The target is the PTS system lactose-specific EIICB component (EIIB type-3 domain) of Staphylococcus epidermidis.

Target sequence: QTNVLVLCAGGGTSGLLANALNKAAEEYEVPVKAAAGGYGAHMDIMKDYQLIILAPQVASNFEDIKQDTDRLGIKLAKTEGAQYIKLTRDGEAALEFVKQQFNN

Starting antibody Fv, each chain numbered sequentially: VH: QVQLVQSGAEVKKPGASVKVSCKAFGYTFTNQNMHWVRQAPGQGLEWVGWISPHSGYTNYAQKFQGRVTMTRDTSISTAYMELSRLRSDDTAVYYCARNEEYYTALDIWGQGTMVTVSS VL: DIQMTQSPSSVSASVGDRVTIACRASESIYMLPNWYQQRPGKAPQLLIYATDLLQSGVPSRFSGSGSGTDFTLTINSLQPEDFATYYCQQEWNLPYTFGGGTKLEIK

Structure prediction before any mutation:
């Protein structure tokens, strides 16, 4: 199973993408499970995930987090505003985005 | 039945502290962030901050930084907000409200706790 | 902080009327405003999240629209229970901020 953590500034916005991923994963029977969180709180739980997706409001923290994710073997992706909104509204596109992070 | 039940009204003097409790029922307490929002009499809503019941991590609005402390006790599914060095303009109804894990909004609110600060 | 400006601050309307409430953000919040209804003496209740998604149990006469900085809540065919105060709220960035509210009164 692929565990994905979506991070945003407040923890709430990441729930939209996490929900889109989980609904699509169920629909297409893909072994992906997503959770939502706020930037900062992730330090306690990030080791439990294979991919971390940064919402646009925290995308500027990419280089800071990358040191930890590289050390732990965790994939890290960032998103842009319009891209992020599209992913929250199109679960199939969201699953494709996740898949692409492991084919790089 | 999912609900949040808050502690009763409090009357405090300036300079004191108040601690409001919020007990969760009907869902797994550690799965959802808990927010605190206040409303002064006759006025609008103001976000105070949030706590992750899972990790205990907190984030406070800047204007409350240094005076507010949010905690939780997972064994009794209860969140707390403590506000210190109270002043008259802290008089408000204080609400707890949860974030649904897969939605961004505050979907369940407590009934509110009136805190009155008077000299 | 992102400022949320609501208009009008109050409106008088009759049962059966169509009412539109506006909310403007000081910077783009994309499609992440939420709308809450607050009846006198009660806690706020979620109506609409992420611009246009109805919360479970909310009547279809409520709808939301907009993007970027300009958003609206529309109530078609007002009912007696709709007389309340309405708040928009952004959750794009912390601190979460609310509009000043729109009080909807019976005419």
């Amino acid at each position: 199973q692929t565990n994905v953590l979506v991070l945003c500034a407040g923890g709430g916005t990441s729930g939209l993408l996490a929900n889109a991923l989980n609904k699509a994963a169920e629909e297409y029977e893909v072994p992906v499970k997503a959770a939502a969180g706020g930037y900062g709180a992730h330090m306690d739980i990030m080791k439990d995930y294979q991919l971390i997706i940064l919402a646009p409001q925290v995308a500027s923290n990419f280089e800071d987090i990358k040191q930890d994710t590289d050390r732990l073997g965790i994939k890290l992706a960032k998103t842009e505003g319009a891209q992020y909104i599209k992913l929250t509204r199109d679960g199939e596109a969201a699953l494709e985005f996740v898949k692409q992070q492991f084919n790089n | 039945q999912v609900q949040l039940v808050q502690s009763g009204a409090e009357v405090k003097k300036p300079g004191a502290s108040v601690k409001v409790s919020c007990k969760a029922f009907g869902y797994t307490f550690t799965n959802q962030n808990m927010h605190w929002v206040r409303q002064a009499p006759g006025q609008g809503l103001e976000w105070v901050g949030w706590i992750s019941p899972h990790s205990g991590y907190t984030n406070y609005a800047q204007k409350f930084q240094g005076r507010v402390t949010m905690t939780r006790d997972t064994s009794i599914s209860t969140a707390y907000m403590e506000l210190s060095r109270l002043r008259s303009d802290d008089t408000a109804v204080y609400y707890c409200a949860r974030n649904e894990e897969y939605y961004t909004a505050l979907d369940i609110w407590g009934q509110g706790t009136m805190v009155t600060v008077s000299s | 902080d992102i400022q949320m400006t609501q208009s009008p601050s109050s409106v008088s309307a009759s049962v059966g009327d169509r009412v539109t409430i506006a909310c403007r953000a000081s910077e783009s919040i994309y499609m992440l405003p939420n709308w809450y209804q607050q009846r006198p003496g009660k806690a706020p209740q979620l109506l609409i999240y992420a611009t246009d998604l109805l919360q479970s149990g909310v009547p279809s006469r409520f709808s939301g629209s907009g993007s970027g900085t300009d958003f609206t809540l529309t109530i078609n065919s007002l009912q007696p229970e709709d007389f309340a105060t309405y708040y928009c709220q952004q959750e794009w960035n912390l601190p979460y901020t609310f509009g000043g509210g729109t009080k909807l009164e019976i005419k």

Every structure and binding verdict here comes from a computed prediction, not a measurement.

The first mutant is VH N99→T/VL L94→W. In the starting design, our first reference, VH N99 grazes target G12 and VL L94 rests on target A9. What happens to binding if we go with this pair? It is predicted to get much weaker. No reliable bound arrangement emerges. Tryptophan may crowd the target loop, but either edit could be responsible.

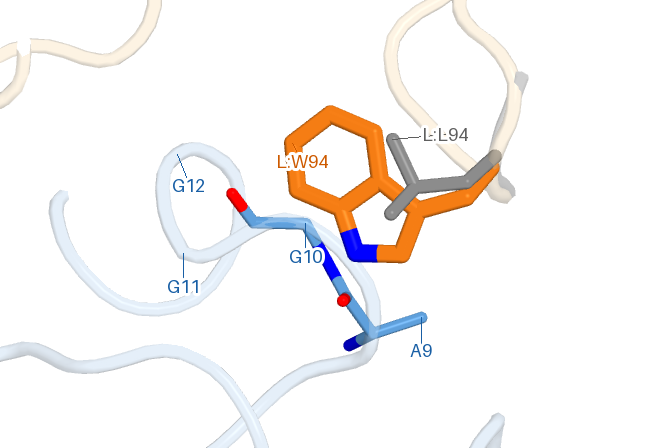
VL L94→W is overlaid on the reference pose near target A9 to G12, with the old side chain gray, the new one orange and target residues blue. Only one of the repeated predictions is pictured each time, with dashes for its possible hydrogen bonds; the description keeps to bonds found in a majority of the models.

VL L53 has no stable contact with the target. Does VL L53→Y weaken or strengthen binding? It strengthens predicted binding, and this mutant becomes the reference. The tyrosine lies against target R89, probably because its ring reaches farther and suits arginine's flat, charged end. Elsewhere, VH Y103 meets target G11, and VL Y96 hydrogen-bonds to the backbone of target G10.

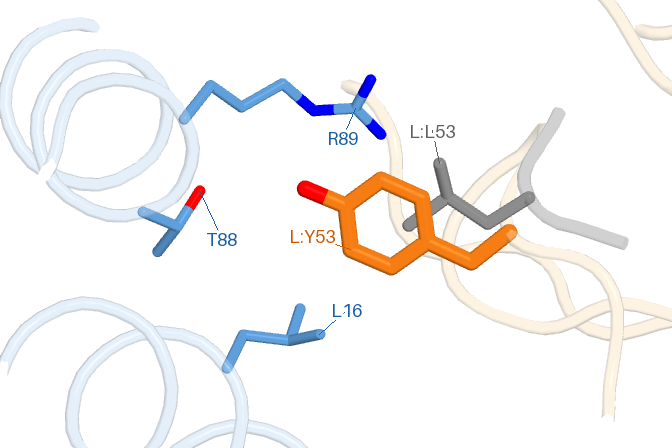
VL L53→Y is shown with target L16, T88 and R89.

Could you say whether VL Y53→L/VL Y96→F, which alters those partners of target R89 and G10, loosens or tightens the grip? It loosens the modelled grip greatly, leaving no trustworthy pose. Giving up the helpful ring along with a hydrogen-bonding hydroxyl is the likely cost.

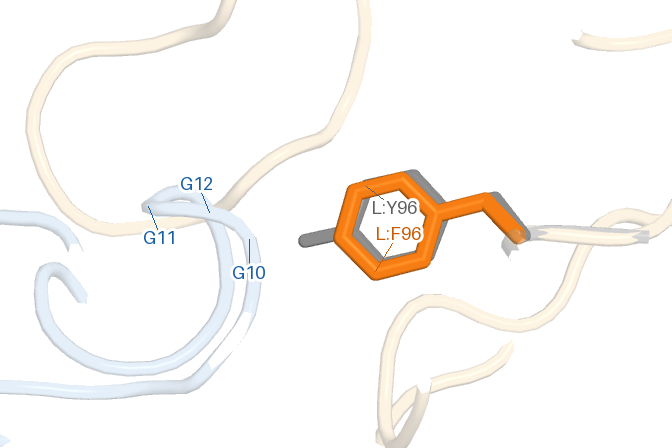
VL Y96→F is overlaid on the reference pose near target G10, G11 and G12.

VH Y57 covers target G40 and A41, VL Y30 lies along target G81, A82 and I85, and framework residue VL Y49 touches target L16. What happens if we choose VH Y57→H/VL Y30→I/VL Y49→D? Predicted binding falls sharply, and the antibody cannot be placed with confidence. Losing so much aromatic surface may explain it, though no single tyrosine can be singled out.

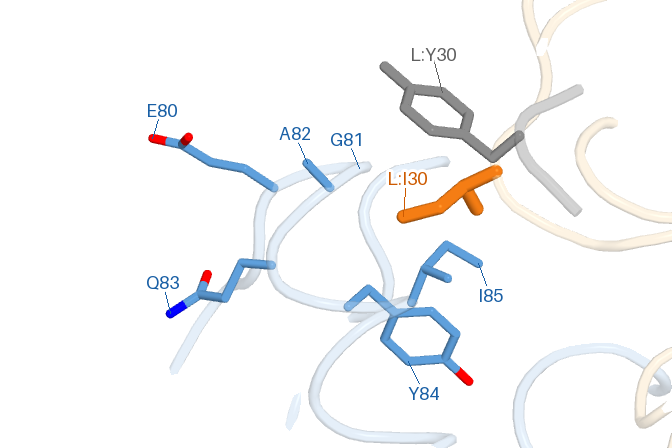
VL Y30→I is overlaid on the reference pose near target G81, A82 and I85.

VH T58 makes no lasting contact, while VL L32 sits against target T13 and I85. Does VH T58→A/VL L32→F weaken or strengthen binding? Neither; predicted binding is about steady, and the reference stays. The phenylalanine touches target T13, L16 and Y84. VH T104 and VL W92 gain contacts while VH Y103 and VL Y30 lose some, so the changes may cancel.

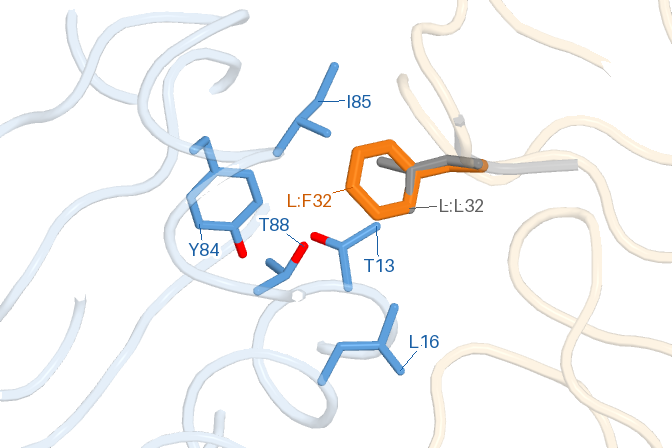
VL L32→F is shown with target T13, L16, Y84 and I85.

VL M31 touches target I85 and R89, VL Y53 shares that arginine, and VL L94 meets target A9. Can you tell whether VL M31→L/VL Y53→L/VL L94→V weakens or strengthens the hold? The expected hold is far weaker, with no dependable complex to inspect. Undoing the tyrosine probably contributes, but this mutant cannot separate the edits.

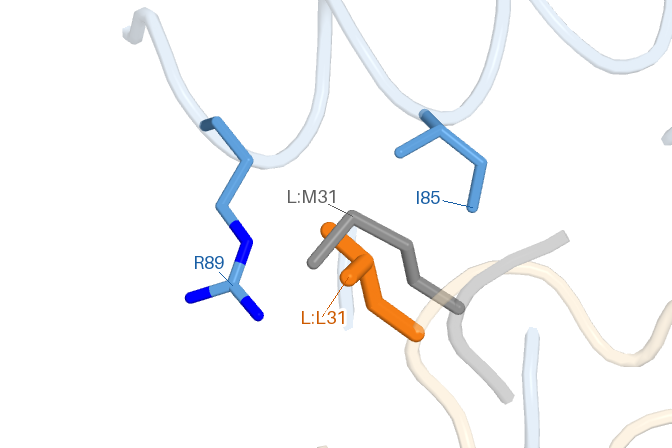
VL M31→L is shown with target I85 and R89.

What happens if we make only VL L94→V, at the contact with target A9? Predicted binding gets weaker. Valine only brushes that alanine, and a backbone hydrogen bond between VL E91 and target T13 disappears. The shorter side chain seems unable to reach the loop as leucine does.

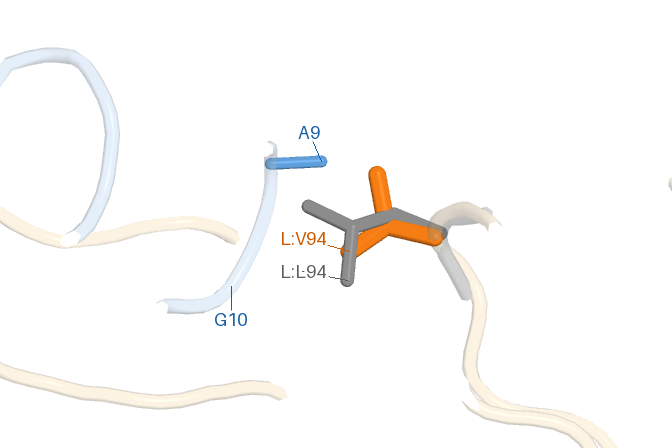
VL L94→V is shown with target A9 and G10.

In the reference, VL E91 also leans on target G12, close to where VL L94 meets target A9. Does VL E91→S/VL L94→F weaken or strengthen binding? It weakens predicted binding severely. No convincing pose results, so contacts cannot show which edit does the harm.

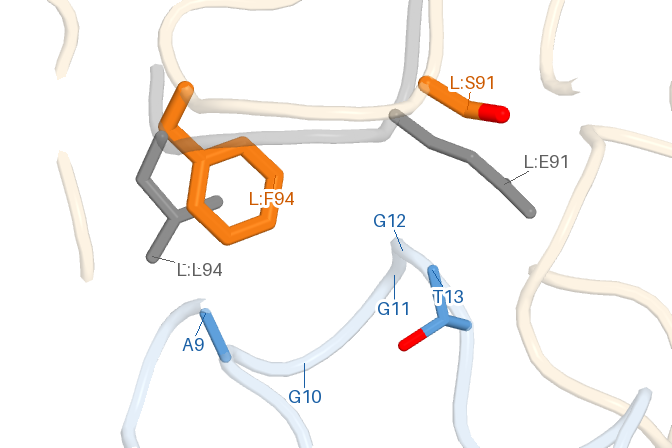
VL E91→S/VL L94→F is shown with target A9 to T13.

VH S52 skims target A41, VH T104 touches target L16, and VL L32 contacts target T13 and I85. Would you expect VH S52→A/VH T104→P/VL L32→F to loosen or tighten the grip? It tightens the predicted grip, and all three edits enter the reference. Alanine still skims target A41, proline presses on target G12 and L16, and phenylalanine meets target T13 and Y84. Proline may steady CDR-H3 against the target helix. The phenylalanine brought no net gain in its earlier pairing, but credit here belongs to the combination.

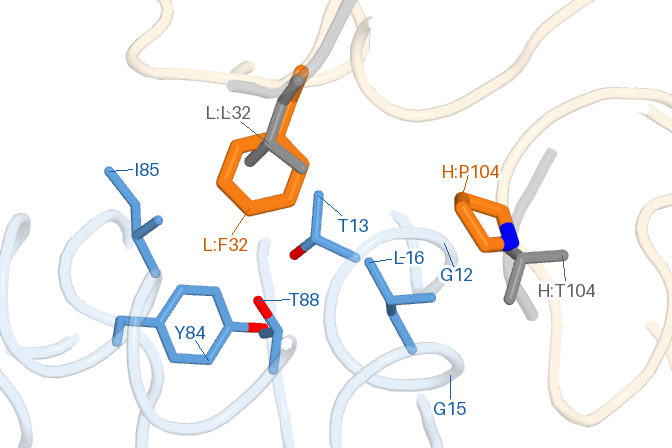
VH T104→P/VL L32→F is shown with target G12, T13, L16 and Y84.

VH H54 and VL N93 lightly touch target I45 and A9, respectively, and VL L94 rests on that alanine. What happens with VH H54→Y/VL N93→L/VL L94→F? Nothing much; computed binding is roughly unchanged, and the edits are not kept. Tyrosine settles on target I45, leucine on target Q57, and phenylalanine on target A9 and G10. A ring can apparently fit at VL 94 in this setting, though the added contacts bring no net benefit.

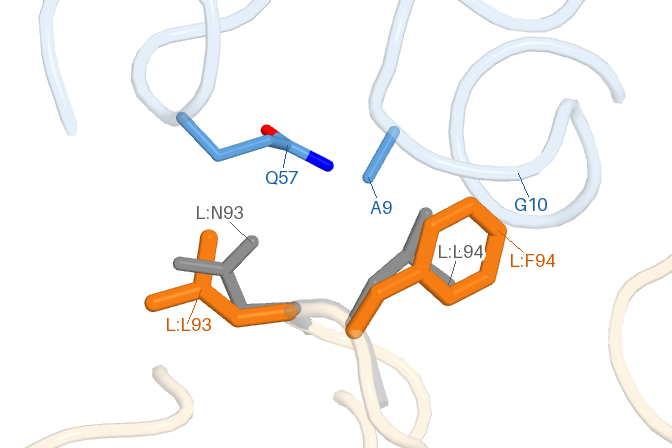
VL N93→L/VL L94→F is shown with target A9, G10 and Q57.

VL A50 makes a backbone hydrogen bond to target R89. Does VL A50→Q weaken or strengthen binding? It weakens modelled binding greatly, and the placement becomes uncertain. Glutamine offers the same backbone, so its longer side chain probably obstructs a close approach.

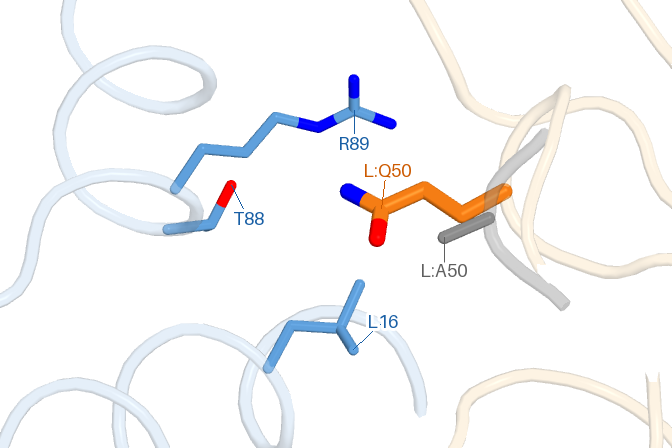
VL A50→Q is shown with target L16, T88 and R89.

VH N99 currently has no firm contact, VL Y53 lies on target L16 and R89, and VL E91 grazes target G12 and T13. Could you judge whether VH N99→Q/VL Y53→E/VL E91→V loosens or tightens the hold? The predicted hold is much looser, with no credible pose. Glutamate could in principle pair with arginine, but it may not replace the ring's packing, and the other edits cloud the cause.

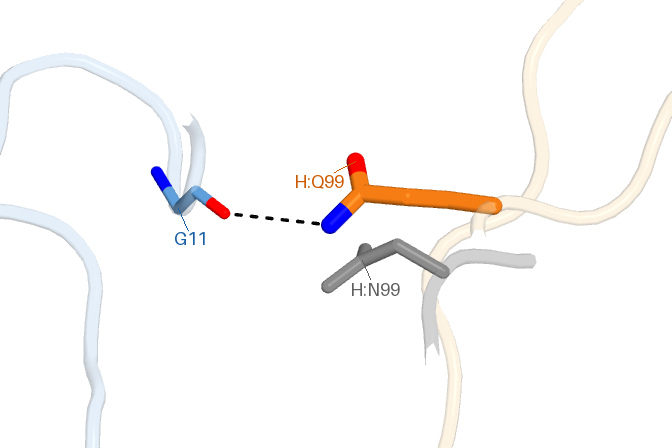
VH N99→Q is shown with target G11.

VH N33 hydrogen-bonds to the backbone of target G10, while VH A105 has no regular target partner. What happens if we go with VH N33→H/VH A105→G? Predicted binding improves greatly, making this the reference. Histidine bonds to the backbone of target G38, and VH N99 and VH E101 gain bonds to the backbones of target G12 and A36, respectively. Glycine-rich surfaces leave their backbone accessible, and the histidine's reach together with a more flexible CDR-H3 may help the antibody use it.

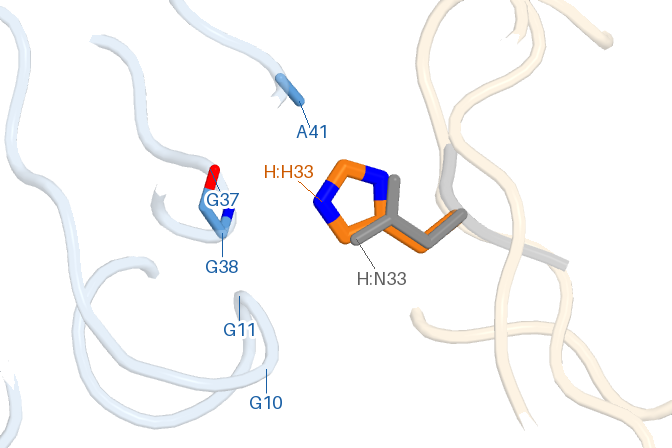
VH N33→H is shown with target G10, G37 and G38.

VL M31 now only brushes target I85 and R89. Does VL M31→F weaken or strengthen binding? It weakens predicted binding sharply. The ring contacts target L16, I85 and R89, but VL F32 loses target Y84, VL Y53 loses target L16, and VH N99 loses its bond to target G12. The extra bulk seems to displace more useful interactions.

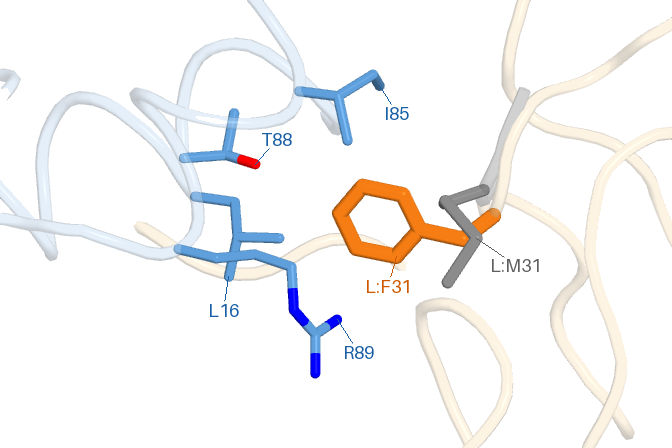
VL M31→F is shown with target L16, I85 and R89.

VH W50 covers target G38 and A41, VH E101 bonds to the backbone of target A36, and VL D52 forms a salt bridge with target R89. Can you say whether VH W50→Q/VH E101→T/VL D52→Y weakens or strengthens the grip? The computed grip is far weaker. Glutamine just reaches target A9 and G10, threonine has no stable contact, and tyrosine merely grazes the arginine. New contacts nearby apparently cannot repay the combined loss of packing, hydrogen bonding and charge pairing.

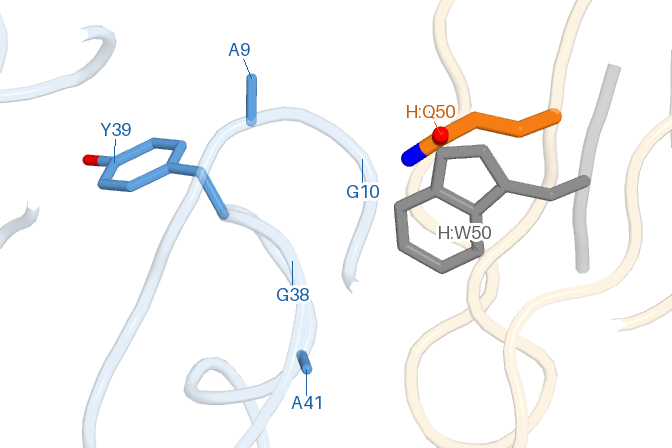
VH W50→Q is shown with target A9, G10, G38 and A41.

VH Y102 lies across target A18 and N19 and hydrogen-bonds to the backbone of target A34. What happens with VH Y102→D? Binding is predicted to weaken. Aspartate retains only target N19, and VH E101 loses its bond to target A36. Tyrosine's length probably lets it span helix and strand in a way aspartate cannot.

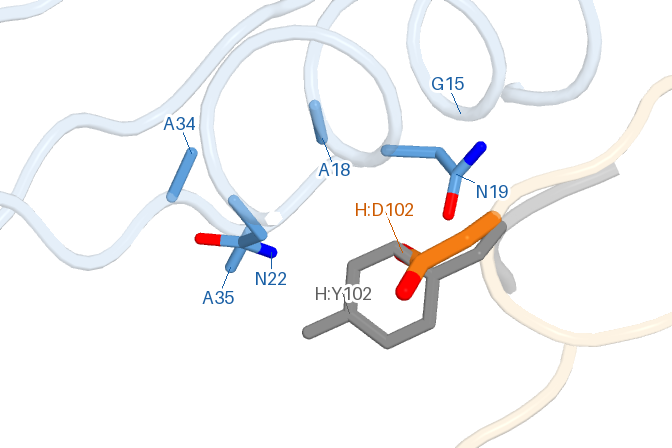
VH Y102→D is shown with target A18, N19 and A34.

VH H33 bonds to target G38, VH Y103 skims target G12, G15 and N19, and VL W92 nestles against target P56, Q57 and Y84. Does VH H33→N/VH Y103→W/VL W92→Y weaken or strengthen binding? It weakens expected binding greatly. VH W103 settles on target G15, L16 and N19, but VL Y92 keeps only a backbone hydrogen bond to target Q57, and the bonds to target G12, A36 and G38 vanish. Those losses likely outweigh the new packing.

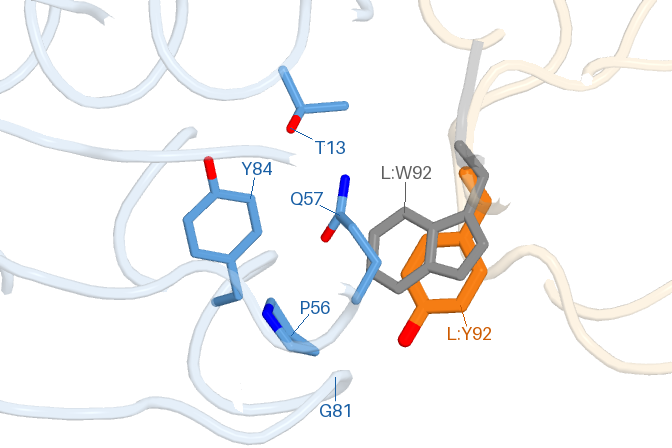
VL W92→Y is shown with target P56, Q57 and Y84.

The best design overall carries VH N33→H/VH S52→A/VH T104→P/VH A105→G/VL L32→F/VL L53→Y. It is predicted to bind far better than the start, with a confidently modelled interface.

Its sequence: VH: QVQLVQSGAEVKKPGASVKVSCKAFGYTFTNQHMHWVRQAPGQGLEWVGWIAPHSGYTNYAQKFQGRVTMTRDTSISTAYMELSRLRSDDTAVYYCARNEEYYPGLDIWGQGTMVTVSS VL: DIQMTQSPSSVSASVGDRVTIACRASESIYMFPNWYQQRPGKAPQLLIYATDYLQSGVPSRFSGSGSGTDFTLTINSLQPEDFATYYCQQEWNLPYTFGGGTKLEIK

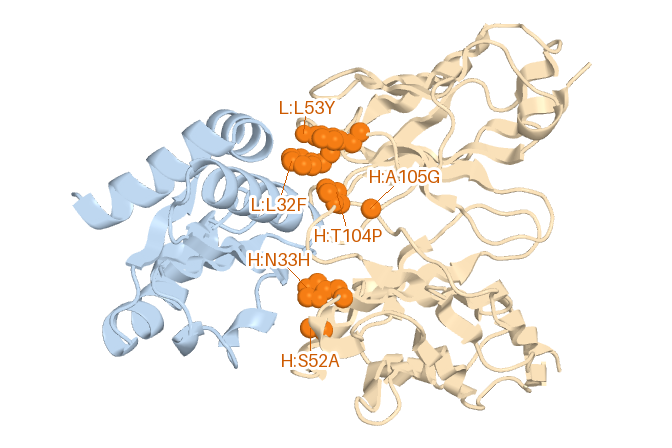
The whole final complex shows the target in pale blue and the binder in pale orange, with side chains that differ from the start as orange spheres.

Against this target, the predictions favor polar side chains that reach exposed backbone: VH H33 to target G38, VH N99 to target G12, VH E101 to target A36 and VH Y102 to target A34. They favor aromatic packing around those bonds, with VH W50 and VH Y57 near target A41, and VL Y30, VL F32 and VL W92 across the patch containing target P56, Y84 and I85. Target R89 is best served by an acid at VL 52, tyrosine at VL 53 and a small residue at VL 50. Proline at VH 104 and glycine at VH 105 belong to favorable combinations, and VL 94 appears to need at least leucine's reach toward target A9.

The predictions argue against enlarging VL 31 or VL 50 and against shortening VL 94 or VH 102. They also disfavor gaining local packing at the expense of the hydrogen bonds to the target's backbone.